Client: My target is a DUF4426 domain-containing protein from Gammaproteobacteria: MLLRAQTLALGCLAIGGCGDDPGTPPPAREFADPGFVFAGDVRLHYALTLTSDLPPAIAGSYDIVQRRNLALLAITLAPAAGAGTERLAAIDLNAEAVTLIGERQALPLRRVDEAGGPTYLATVTVRHREPITIEIRARTVADGPEITARWTREFYLE

My starting design is a 66-residue minibinder: MIDFEFFEFKLGKDLTEEEVEKIFREMKEYFDENLKNEKDKEGKESLRRAYLLFWLFFIEYRYRRR

Here is the predicted structure of the unmutated complex.
């Protein structure tokens, strides 16, 4: 039981973030991208960040190579409210990178089974100021509907 | 368990830039110290996953706030 991490995270947020000022959420910058989708009973979170920006402890723990022009695609799964964890193991998940000229590159996902649910990782080469689009396709049952998430990021490699 | 929804809920409020940076710094320090020292396999896996989710959420939060 990892109560220490959960307790500290709650304590830090409770101390600093009572949320007394309900404001209008700022508009999404480029793409009304919430960073997650639901695939049935699975909440799927996705993000793309430079590997060089990761804390070394994270990169080391997940065996992620940190390079200047290498981004990490991270997809984490959690059960939707009220759902069990059994569907997390059966998800069929694929990712591709798409350039502005339409070139597609499959991103082989590495599944890491860990407490809290599976984590899927892939790396992709990025270029300074060149937009890259990521497309994720997920299916939780063999013949069920396919859920798609698609978003674009641009990195400044300094 | 801590997941991405947890961070969205706690940091979805309208916090000042100083408050966000303080939370980020304190949580990063917590994760760096405890991930290094945790010996229990399941505990370590939970910590690294929470750290990853925290980091990804924070980077995305900063990006959207410019």
């Amino acid at each position: 039981m990892l109560l220490r991490a959960q307790t500290l995270a709650l304590g830090c947020l409770a101390i600093g973030g009572c949320g007394d000022d309900p404001g209008t959420p700022p508009p999404a910058r480029e793409f009304a991208d919430p960073g997650f989708v639901f695939a049935g009973d699975v909440r799927l979170h996705y993000a793309l960040t430079l590997t060089s920006d990761l804390p070394p402890a994270i990169a080391g723990s997940y065996d992620i190579v940190q390079r200047r022009n290498l981004a990490l695609l991270a997809i984490t799964l959690a059960p939707a409210a009220g759902a069990g964890t059994e569907r997390l193991a059966a998800i069929d998940l694929n990712a591709e990178a798409v350039t502005l000229i339409g070139e597609r590159q499959a991103l082989p996902l590495r599944r890491v089974d860990e407490a809290g649910g599976p984590t899927y990782l892939a790396t992709v080469t990025v270029r300074h100021r060149e937009p890259i689009t990521i497309e994720i396709r997920a299916r939780t049952v063999a013949d069920g509907p396919e859920i798609t998430a698609r978003w674009t990021r641009e990195f400044y490699l300094e | 368990m801590i997941d991405f929804e947890f961070f969205e809920f706690k940091l979805g409020k309208d916090l000042t830039e100083e408050e966000v940076e303080k939370i980020f710094r304190e949580m990063k320090e917590y994760f760096d110290e405890n991930l290094k020292n945790e010996k229990d396999k399941e505990g370590k896996e939970s910590l690294r996953r929470a750290y990853l989710l925290f980091w990804l959420f924070f980077i995305e939060y900063r990006y959207r706030r410019r």

Where do they meet?

Consultant: Mainly along binder helix 3. Its R48 and R49 pair with target E114, Y51 and W55 cover the patch around target P55, and E60 pairs with target R153. Its L52, L53 and L56 rest against target Y62, T76 and A47, respectively. All structures and binding changes here are computed, with no confirmation by measurement.

Client: If the starting design acquires Y30L and W55L, which way does binding move?

Consultant: Sharply downward, the predictions say. In helix 2, position 30 lets go of target L8. L55 still touches target L54 and P55 but lacks tryptophan's hydrogen bond to the D53 backbone, and binder R48 loses contacts as the pose shifts. Two aromatic side chains shrink at once, so neither can be blamed alone.

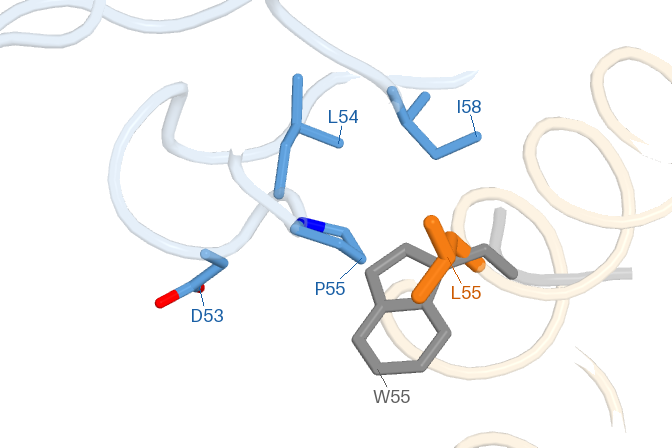
W55L near target D53, L54, P55 and I58, with the old side chain gray, the new one orange and target residues blue. Each close-up shows one of several predicted models, with close polar atoms joined by dashes; only those that persist from model to model count as bonds in the text.

Client: What is your verdict on E42V?

Consultant: Neutral; predicted binding is about flat. Glutamate and valine alike only graze target A115 from helix 3, so there is probably little to gain or lose. The starting design remains the current lead.

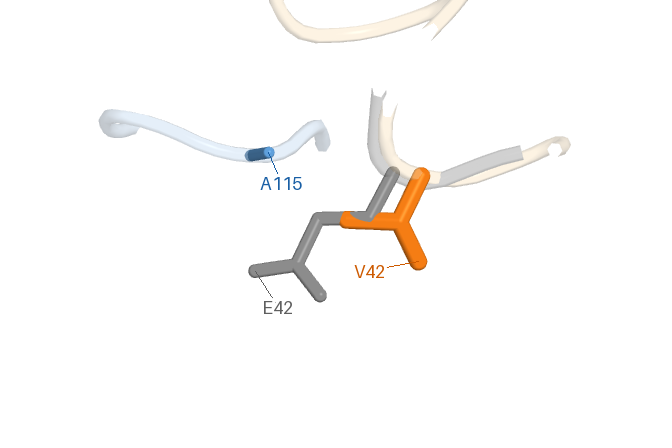
E42V beside target A115.

Client: I23V with Y51D: good idea or bad?

Consultant: Bad idea; modelled binding drops. Position 23 in helix 2 gives up only a faint touch on target G16. Y51 lies against target P55 and I58, whereas aspartate hardly reaches I58, and binder R48 loses its bonds to target S61 and E114. A short, charged group seems ill suited to that nonpolar patch, though this variant doesn't isolate it.

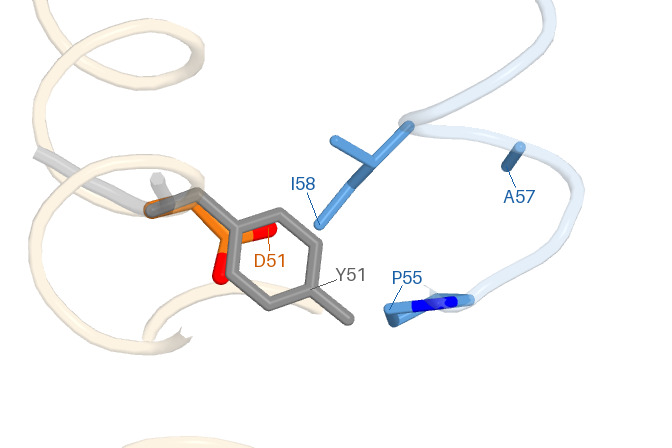
Y51D with target P55, A57 and I58.

Client: Does R66I improve recognition of the target?

Consultant: No, predicted recognition worsens. Neither residue at the binder's C-terminus holds a steady target contact. The pose moves and binder R49 loses its hydrogen bond to the target P118 backbone, but packing appears elsewhere, so the contacts don't clearly explain the drop.

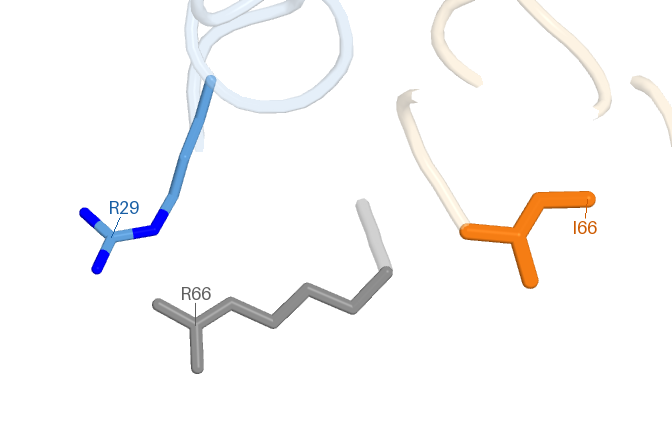
R66I and target R29.

Client: Suppose the current lead acquires E38A and E45L. Where does binding go?

Consultant: Downward, by prediction. Loop residue E38 gives up a salt bridge to target R4. In helix 3, E45 leans on target E114 and hydrogen-bonds to the A115 backbone, and leucine does neither. Binder R49 also loses backbone bonds to that target loop. Either glutamate could be helping to position the binder.

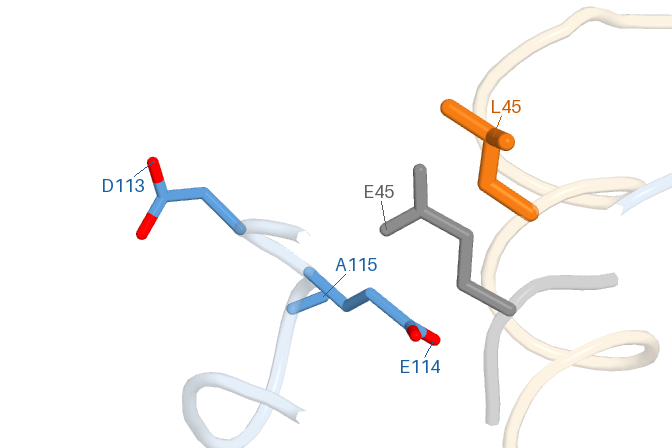
E45L near target D113, E114 and A115.

Client: How would you judge L15E?

Consultant: Neutral; computed binding is about the same. This loop leucine only brushes target G16 and G17, and glutamate finds no lasting partner. Binder R49 loses its bond to target G116, apparently at little cost.

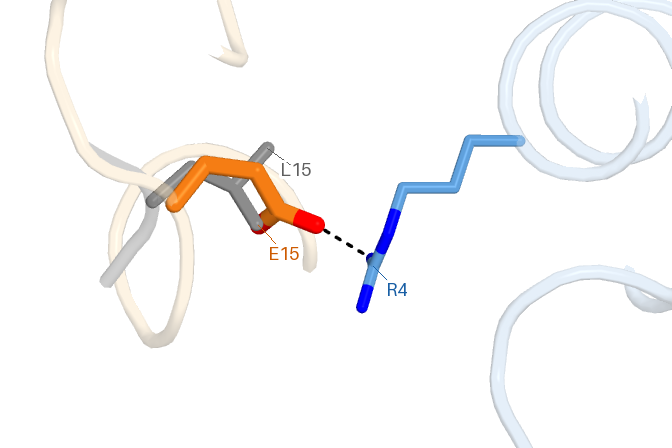
L15E and target R4, with the old binder laid onto the new pose.

Client: Is F6H with E60F a good idea?

Consultant: No, affinity is expected to fall. In helix 1, histidine drops F6's nonpolar contacts with target L10 and L13. F60 rests on target P34 and removes a like-charge pairing with target D33, but sacrifices the R153 salt bridge. Either loss could outweigh those gains.

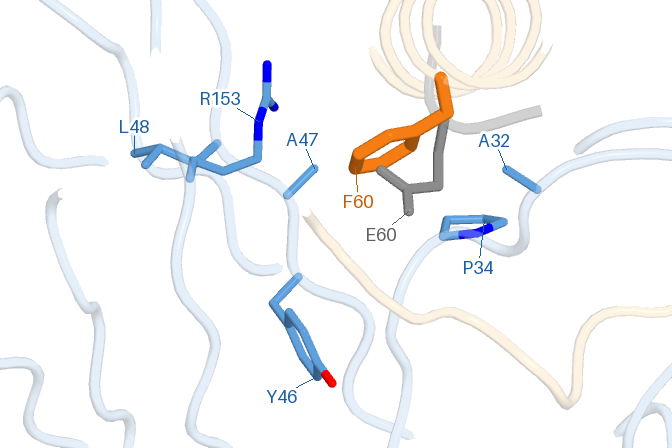
E60F among target A32, P34, Y46, A47, L48 and R153.

Client: Does K10R confer better recognition?

Consultant: No; predicted recognition is essentially unaffected. The helix 1 lysine lies against target L13, while arginine keeps the charge and only skims it. That contact appears to matter little.

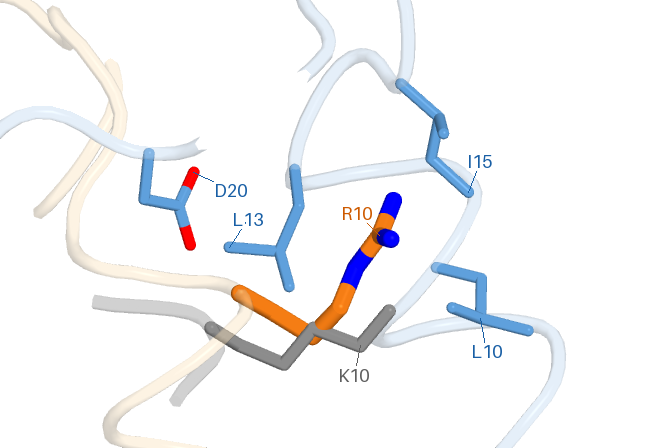
K10R with target L10, L13, I15 and D20.

Client: With E8R and Y30D, which direction would binding take?

Consultant: Steeply downward in the predictions. The variant has no reliable pose, so its contacts are unknown. E8 in helix 1 normally pairs with target R43, which arginine could repel, while aspartate puts a charge where Y30 meets the nonpolar target L8. Both are plausible causes.

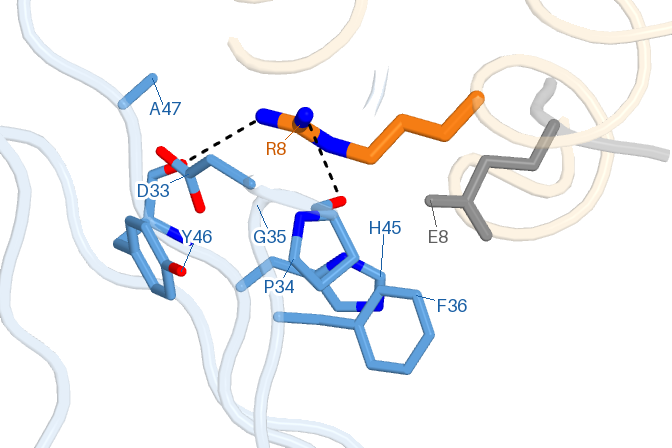
E8R with target D33, P34, G35, F36, H45, Y46 and A47.

Client: What verdict does I23L get?

Consultant: Neutral; modelled binding holds level. A glancing contact with target G16 disappears, as does binder R49's bond to target P118. Exchanging similar nonpolar side chains here seems tolerated.

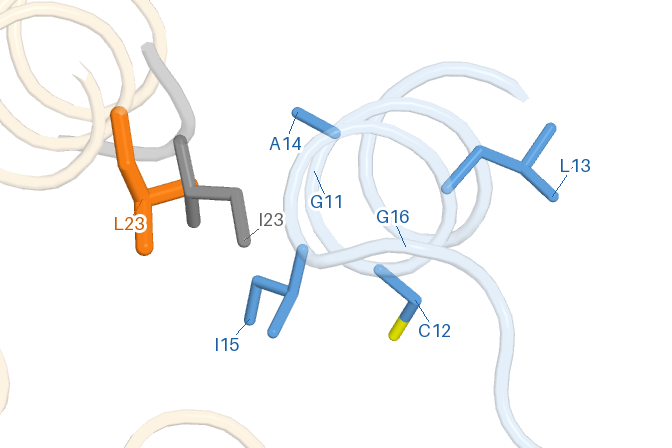
I23L beside target residues G11 through G16.

Client: Y30W: good or bad for binding?

Consultant: Neither, really; predicted binding stays about steady. Tryptophan loses the contact with target L8, so that contact alone is unlikely to explain the large drops in the variants containing Y30L and Y30D. An aromatic ring may support the binder's own structure, or the accompanying mutations may be responsible.

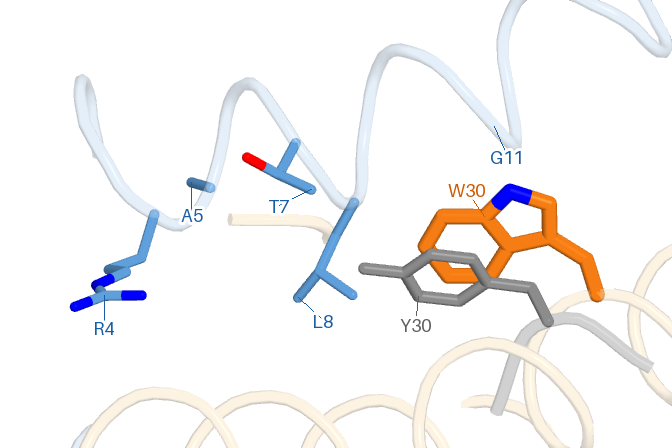
Y30W near target R4, A5, T7, L8 and G11.

Client: Does L53F help the binder recognize the target?

Consultant: No, computed recognition worsens. Leucine touches target T76, and phenylalanine extends to A74 and T119 as well. However, binder R49 loses its backbone bond to target L77 and its packing against G117. The larger ring may crowd the space that arginine uses, so touching more surface need not help.

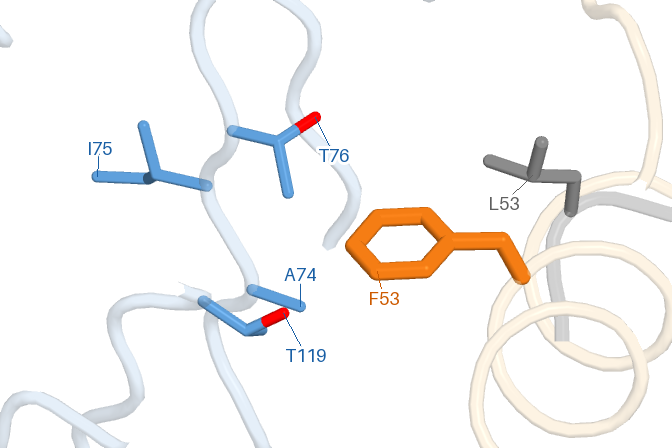
L53F with target A74, I75, T76 and T119.

Client: If the current lead takes on I59Q, how does binding move?

Consultant: Upward, as predicted, and this variant becomes the current lead. Both side chains sit in helix 3, just within reach of target T49 and D53. The pose adjusts, bringing binder R64 against target F31 but also near the like-charged R153. An amide may suit these polar surroundings better, though the contacts don't settle it.

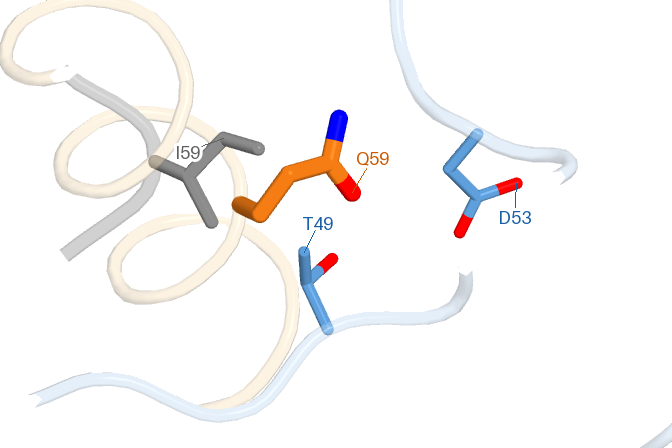
I59Q beside target T49 and D53.

Client: With I59Q carried forward, what is the verdict on binder F31A?

Consultant: Strongly unfavourable; predicted binding falls a long way. F31 in helix 2 has no stable target contact. With alanine there, the helix meets target P55 and I58, while binder Y51 loses P55. The phenylalanine may brace the binder's core, which new contacts would not replace.

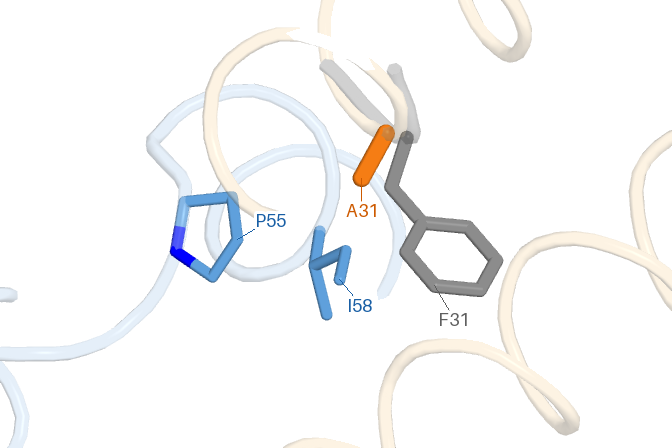
F31A near target P55 and I58, with the old binder laid onto the new pose.

Client: Is E60S a good move or a bad one?

Consultant: A bad one; expected affinity drops. Serine scarcely reaches target A47 and cannot keep the salt bridge to R153. Binder E45 also loses its hold on target E114 and A115. Together with the variant containing E60F, this suggests the negative charge is useful.

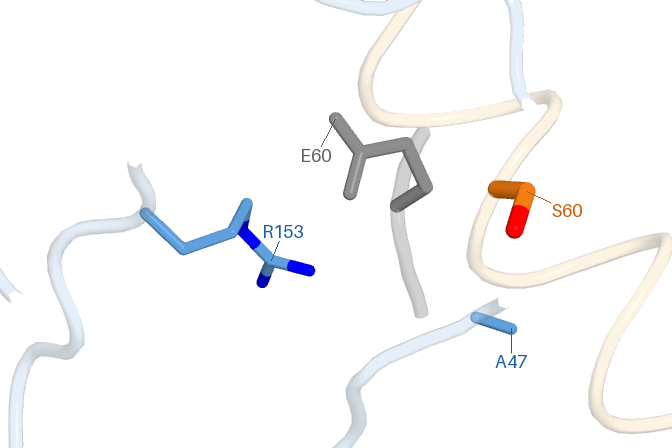
E60S with target A47 and R153.

Client: Is recognition any better with M27E?

Consultant: No, it is predicted to be far worse. In the current lead, this helix 2 methionine has no persistent target contact. Glutamate gains a salt bridge to target R4, but binder R48 and R49 lose hydrogen bonds to target S61 and L77. A charge here may disturb the packing between the binder's helices.

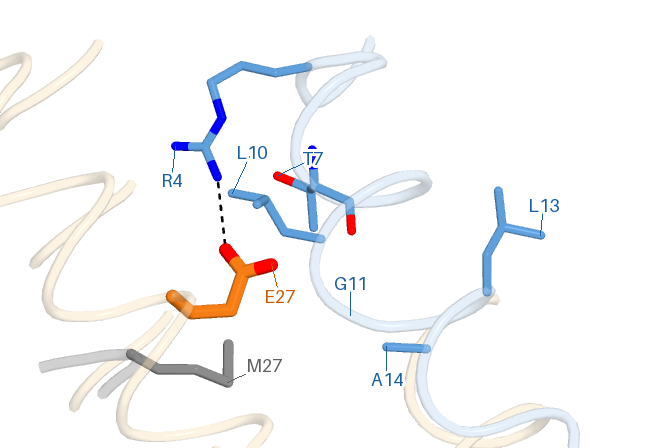
M27E near target R4, T7, L10, G11, L13 and A14.

Client: Where would Q59K send binding?

Consultant: Downward, computationally. Lysine settles against target D53, which glutamine only grazes, but binder R49 loses its salt bridge to target E114 and its bond to L77. The local gain seems to be paid for farther along helix 3.

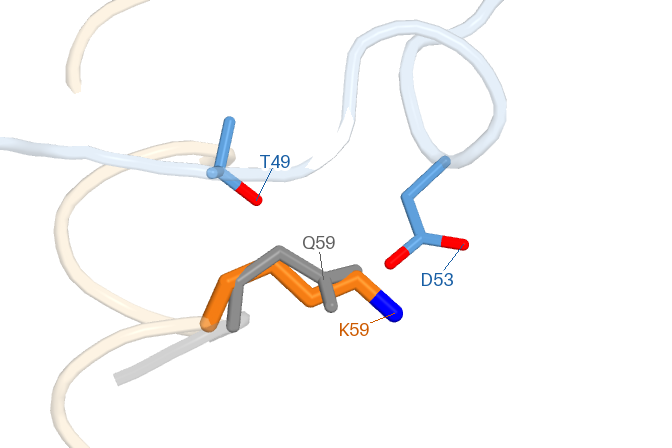
Q59K beside target T49 and D53.

Client: What is your verdict on K28T with W55M?

Consultant: Favourable; predicted binding rises, making this the current lead. T28 in helix 2 meets target P55, where lysine had no steady partner. M55 rests on target T49, giving up tryptophan's contacts with D53, L54 and P55. Binder F24 now reaches target D53, and binder D32 touches P55 and bonds to the A57 backbone. Helix 2 appears to take over tryptophan's patch, though neither mutation can be credited alone.

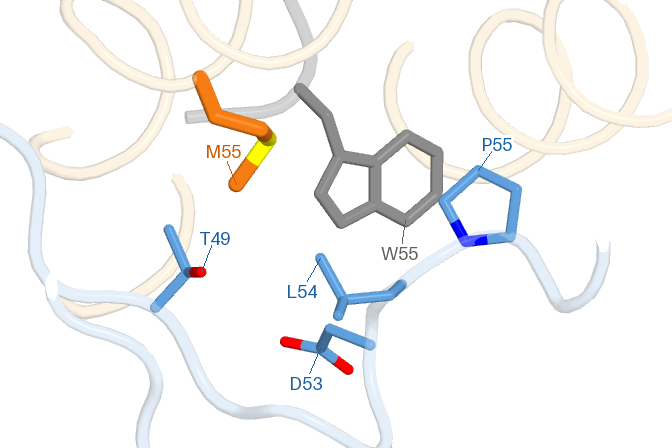
W55M with target T49, D53, L54 and P55.

Client: Which design comes out best overall?

Consultant: The one carrying K28T, W55M and I59Q, predicted to bind far better than the start: MIDFEFFEFKLGKDLTEEEVEKIFREMTEYFDENLKNEKDKEGKESLRRAYLLFMLFFQEYRYRRR

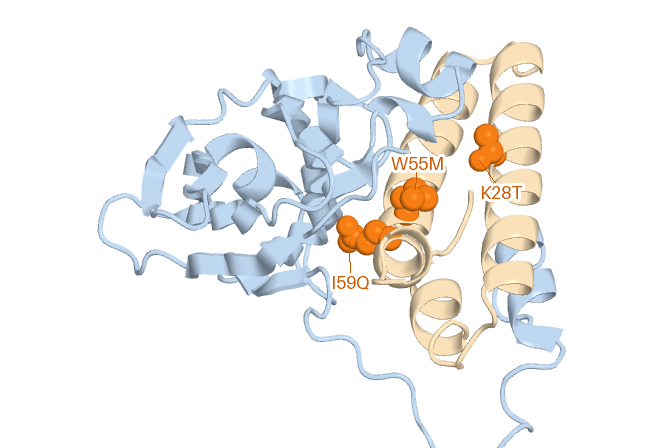
The whole final complex, with the target pale blue, the binder pale orange and side chains that differ from the start as orange spheres.

Client: So what does this target want from a binder?

Consultant: The predictions favor a helix with charged ends and a nonpolar middle. At one end, binder R48 and R49 pair with target E114 and hydrogen-bond to nearby backbone, while binder E45 holds target A115. In the middle, aromatic Y51 covers target L54, P55 and I58, alongside the binder's aliphatic L52, L53, M55 and L56.

At the other end, they favor an acidic E60 for target R153 and a neutral, polar Q59, which in the final complex bonds to target R153 and the Y46 and L48 backbone. Binder R62 and Y63 engage target D53, and helix 2 widens the interface through F24, T28, D32 and L35.

They disfavor extra bulk at binder position 53, lysine at 59, serine at 60 and, less certainly, a charge at 51. They also argue against charging binder M27 or trimming binder F31, which may support the fold. Be wary of any new contact that comes at the expense of the bonds made by binder R48 and R49.